Variants of a minibinder against lysophospholipase L1

The target was lysophospholipase L1 from Bacteroidota.

Target sequence: MIKQLKGTALLIAMGFSAMAQTIDSTYDNGHYKDRQALFASLPQQKHAIVFLGNSITEAGKWNEILPGLPVQNRGISGDNSFGVLARLPQIVQAKPAKIFLLIGVNDLKREVPANVIINNCERMLSMIKAGSPRTKVYVQSILPVNDTILIEPFKKVTNANVALVNKAYEQLAKQYGYNFVNLHEPFADAKGQLKRAETPDGLHLKVSSYPAWVNYLRSKKYL

Starting binder sequence: MDPALKYFVEQITDFIADFNQKVEDLKNAGGEDEPFAAKRAFNALDDVVEFALMSENVYEASQK

Every structure and every effect on binding described here was computed rather than measured.

For the variant combining p.Lys22Asn in the binder's first helix with p.Glu50Trp in its second, the predicted strength of binding shrank. Neither it nor the start could be placed reliably on the target, so no contacts explained the decline. The start remained the working design, the base for further edits.

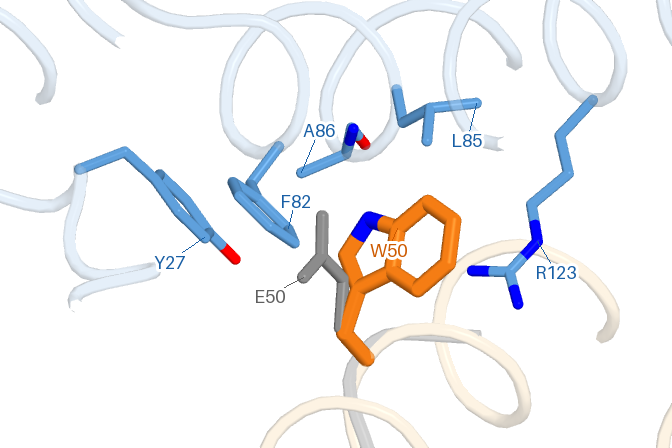
The p.Glu50Trp edit (old side chain gray, new orange), with the old binder laid onto the new pose and target Tyr27, Phe82, Leu85 and Arg123 in blue. These views use one predicted model apiece and draw its polar contacts as dashes; some don't hold up in repeat predictions, and the text doesn't count them.

The p.Tyr7Glu variant showed improved predicted binding and became the working design. The binder now took a defined position, with Glu7 of its first helix near target Glu58. Two negative side chains should repel, so this contact did not explain the gain.

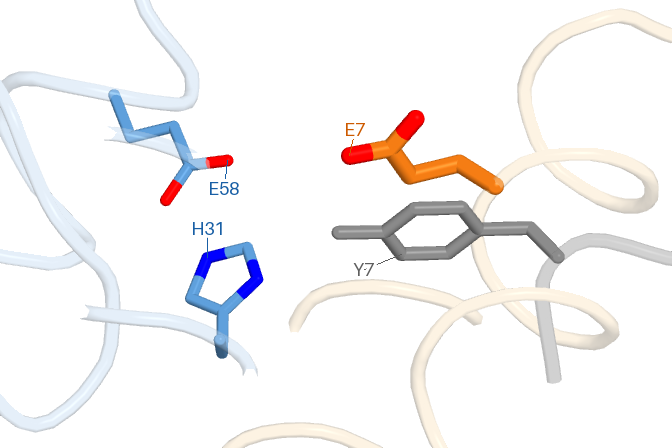
The p.Tyr7Glu edit with target His31 and Glu58.

In the presence of p.Glu7Lys and p.Glu50Asn, modelled binding appeared diminished, and neither edit was kept. Binder Lys7 again met a like charge, this time target Arg35. Binder Glu50 had formed a salt bridge with the target's Lys109, hydrogen-bonded to its Ser55 and His204, and rested against its Phe154 and His204. Neutral Asn50 retained only the Phe154 contact and the His204 hydrogen bond, while binder Phe36 lost touch with target Gln21. Either edit could have been responsible.

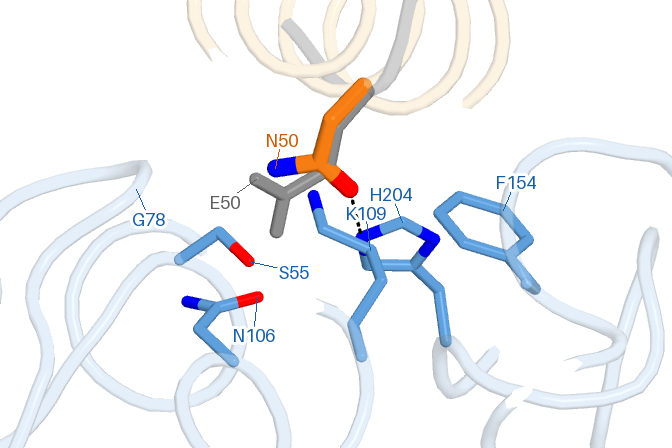
The p.Glu50Asn edit with target Ser55, Lys109, Phe154 and His204.

The p.Glu50Lys variant was one to drop, predicted to bind far worse. The binder no longer had a credible placement. A positive charge had replaced the partner of target Lys109, probably turning attraction into repulsion.

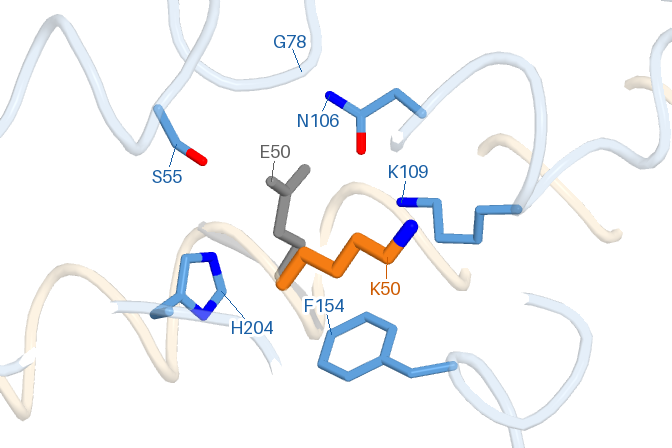
The p.Glu50Lys variant laid onto the earlier design's pose, with target Ser55, Lys109, Phe154 and His204.

For p.Gln11Val with p.Arg40Glu, the computed verdict was strongly destabilizing for binding. In the working design, Gln11 on the first helix lay against target His31 and hydrogen-bonded to it, while Arg40 on the second touched target Asp24 and Thr26. Valine cannot make that bond, and glutamate might repel Asp24, but the variant's placement was too uncertain to check either idea. Both edits were discarded.

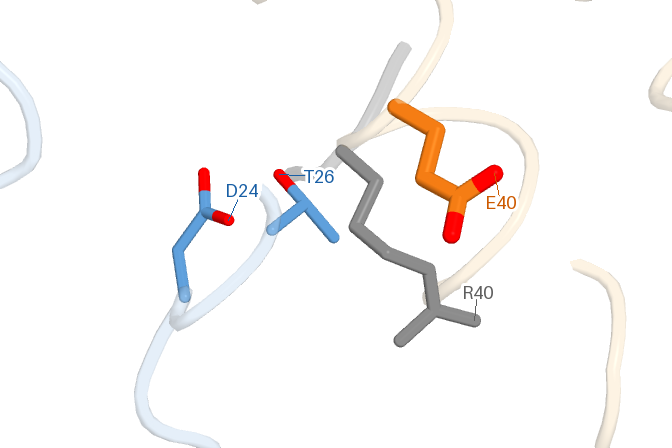
The p.Arg40Glu edit with target Asp24 and Thr26.

For the p.Arg40Tyr variant, the expected strength of binding fell, so Arg40 stayed. With tyrosine, the binder found no dependable position. A flexible, positive side chain may have suited the surface around target Asp24 better than a neutral ring.

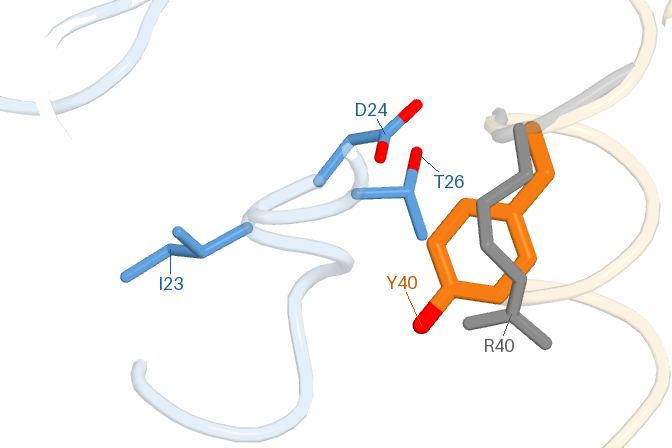
The p.Arg40Tyr edit with target Ile23, Asp24 and Thr26.

The p.Phe36Ser variant showed essentially unchanged predicted binding and was not adopted. Phe36, in the binder's second helix, had leaned on target Gln21 and Thr22, which the small serine only grazed. That packing apparently contributed little.

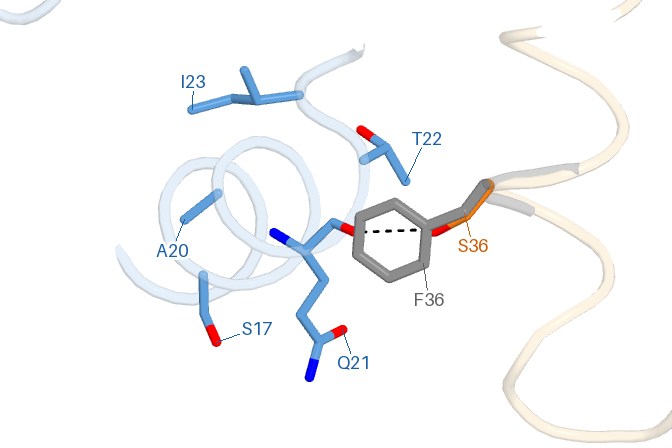
The p.Phe36Ser edit with target Ala20, Gln21 and Thr22.

With p.Asn43Ser, modelled binding appeared greatly diminished, and the edit was rejected. Asn43, in the binder's second helix, had hydrogen-bonded to target Asp24 while packing against target Arg110. The variant could not be positioned with confidence, perhaps because serine, though also polar, was too short to reach both partners.

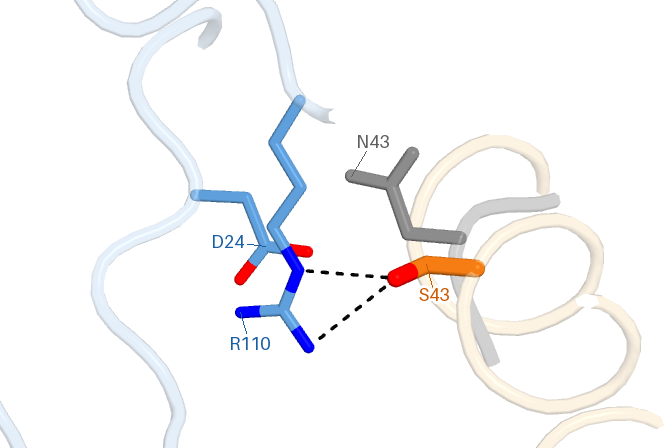
The p.Asn43Ser edit with target Asp24 and Arg110.

The variant pairing p.Asp14Leu with p.Glu50Asp was a keeper, predicted to bind far better, and became the working design. On the binder's first helix, Asp14 had touched target Gly30 and His31. Leu14 lay against Gly30 and Asp34 instead, and binder Gln11 gained a hydrogen bond to that same target aspartate. The shorter binder Asp50 lost the bond to target Ser55 and the packing against His204, but kept the Lys109 salt bridge, Phe154 contact and His204 hydrogen bond. Removing a negative charge near target Asp34 plausibly helped, although neither edit was tested alone.

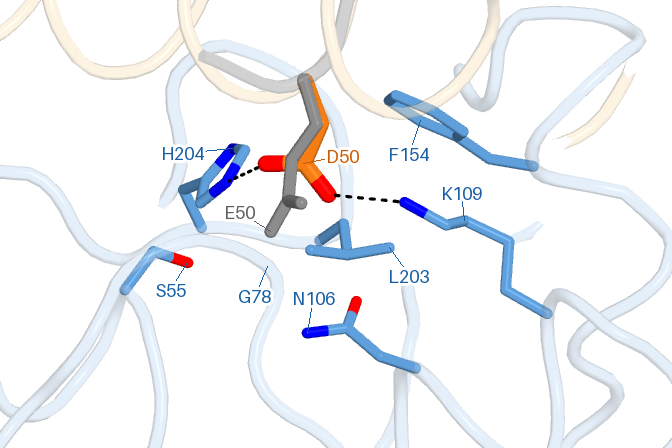
The p.Glu50Asp edit with target Ser55, Lys109, Phe154 and His204.

The edits p.Gln11Met and p.Phe36Leu were together computed to destabilize binding, and both were dropped. Binder Leu36 still covered target Gln21 and Thr22. Binder Met11 touched target His31 but lacked glutamine's hydrogen bonds to His31 and Asp34. Elsewhere, binder Asp50 lost its bond to target His204, and binder Phe51 left target Ser77. A new salt bridge from binder Arg40 to target Asp24, and packing of Asp50 against target Lys109, did not compensate. The earlier tolerance at position 36 suggested Met11 as the cause without proving it.

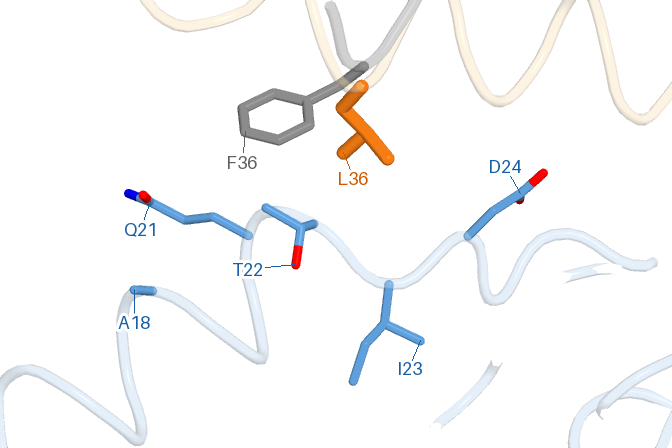
The p.Phe36Leu edit with target Gln21, Thr22 and Asp24.

For the variant carrying p.Asp50Ile and p.Phe51Ser, predicted binding weakened, leaving the working design unchanged. Binder Ile50 traded polar bonds for packing against target Lys109, Pro153 and Phe154, and binder Val49 also reached Pro153. Binder Ser51 made no lasting contact where phenylalanine had met target Ser77. Farther away, binder Gln11 lost its hydrogen bonds, and binder Asn57 lost its bond to the backbone of target Leu205. The pair may therefore have shifted how the whole binder sat.

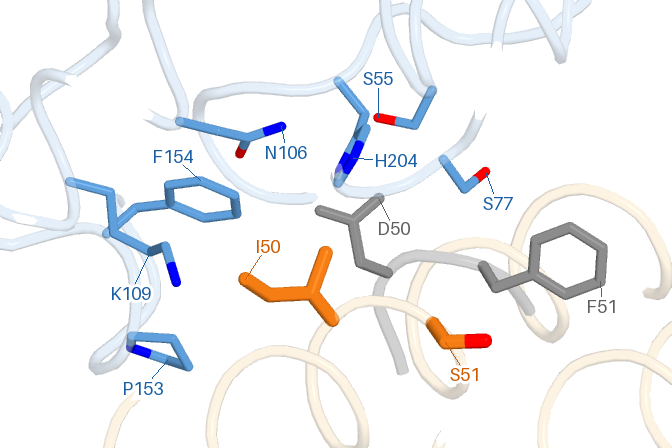
The p.Asp50Ile and p.Phe51Ser edits with target Ser77, Lys109, Pro153 and Phe154.

The p.Asp50Leu variant showed about the same predicted binding, and Asp50 was retained. Leucine gave up the salt bridge and hydrogen bond but nestled against target Lys109, Phe154, Leu203 and His204. Rings and hydrocarbon chains, including the stem of lysine, offer nonpolar surface, so packing apparently made up for the missing charge.

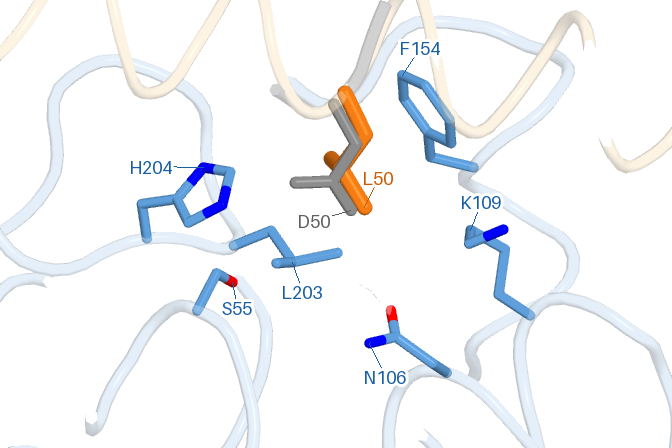
The p.Asp50Leu edit with target Lys109, Phe154, Leu203 and His204.

In the presence of p.Gln11Glu, computed binding appeared sharply diminished, so Gln11 stayed. Binder Glu11 preserved the packing and hydrogen bond with target His31 but lost the bond to target Asp34. Glutamate has nearly the shape of glutamine, so the likely cost lay in replacing a hydrogen-bond donor with a negative charge beside that aspartate.

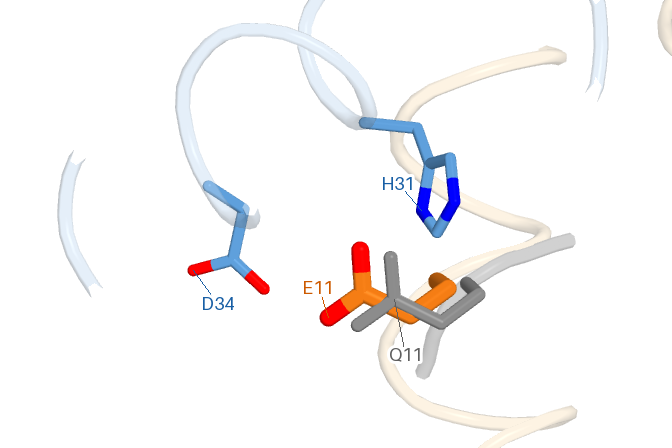
The p.Gln11Glu edit with target His31 and Asp34.

The p.Glu7Tyr variant was one to keep, with far better predicted binding, and became the working design. Binder Tyr7 hydrogen-bonded to target Glu58, where glutamate had faced a like charge. This restored the starting residue, whose removal had earlier helped. Tyrosine may have paid off only once Leu14 and Asp50 were present to seat the binder, though the contacts did not establish why.

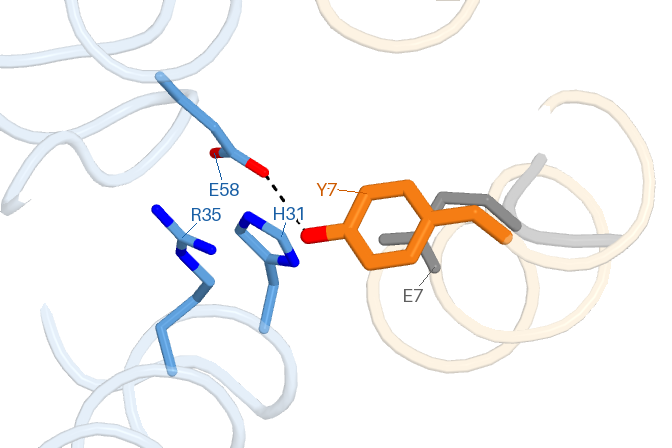
The p.Glu7Tyr edit with target His31, Arg35 and Glu58.

For p.Gln63Arg, the computed verdict was neutral for binding, and the edit was not carried forward. At the far end of the binder's second helix, neither side chain engaged the target consistently.

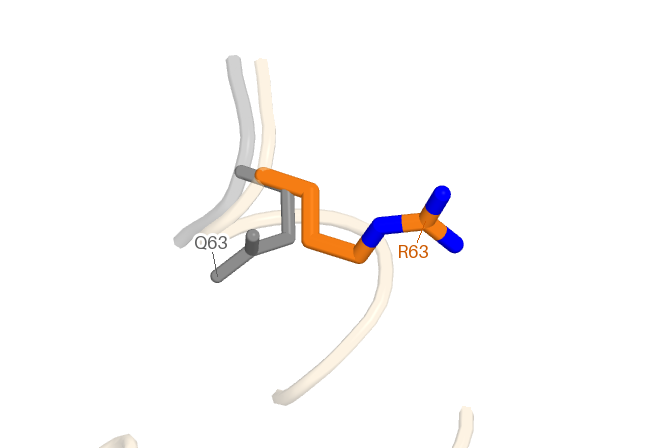
The p.Gln63Arg edit, with no target residue close enough to draw.

For the p.Arg40Pro variant, the predicted strength of binding shrank, and Arg40 was kept. Both residues touched target Asp24, so the contacts alone did not explain the loss. Proline lacks arginine's charge and tends to disrupt helices, and either property could have mattered.

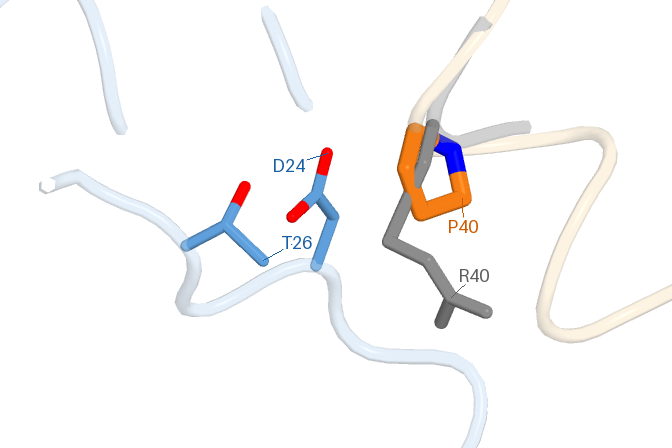
The p.Arg40Pro edit with target Asp24 and Thr26.

The best design overall was the working design with Tyr7 restored, which differed from the start only by p.Asp14Leu and p.Glu50Asp. It had a confidently modelled interface and was predicted to bind far better than the start.

Final binder sequence: MDPALKYFVEQITLFIADFNQKVEDLKNAGGEDEPFAAKRAFNALDDVVDFALMSENVYEASQK

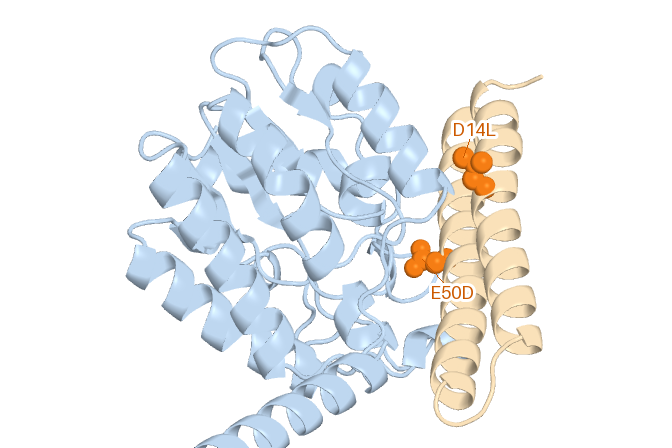
The whole final complex, with the target pale blue, the binder pale orange and side chains that differ from the start as orange spheres.

On the binder's first helix, the predictions favored neutral side chains facing the target's acids. These were a hydrogen-bond donor at Tyr7 for target Glu58 (in the final background), an amide at Gln11 for target His31 and Asp34, and nonpolar Leu14, introduced together with Asp50, against target Gly30, His31 and Asp34.

On the second helix, they favored positive Arg40 near target Asp24 and the amide of Asn43 between target Asp24 and Arg110. Position 50 accepted either an acid paired with target Lys109 or a leucine packed around target Phe154. Binder Phe51 against target Ser77 seemed worth preserving, though it was never edited alone. Untested contacts included binder Asp47's salt bridge to target Arg110 and packing by binder Phe15, Leu53 and Met54. Binder positions 36 and 63 each tolerated a substitution.

The predictions argued against an acid at binder position 11, lysine at 50, serine at 43, and tyrosine or proline at 40, and also against glutamate at 7 once Leu14 and Asp50 were in place.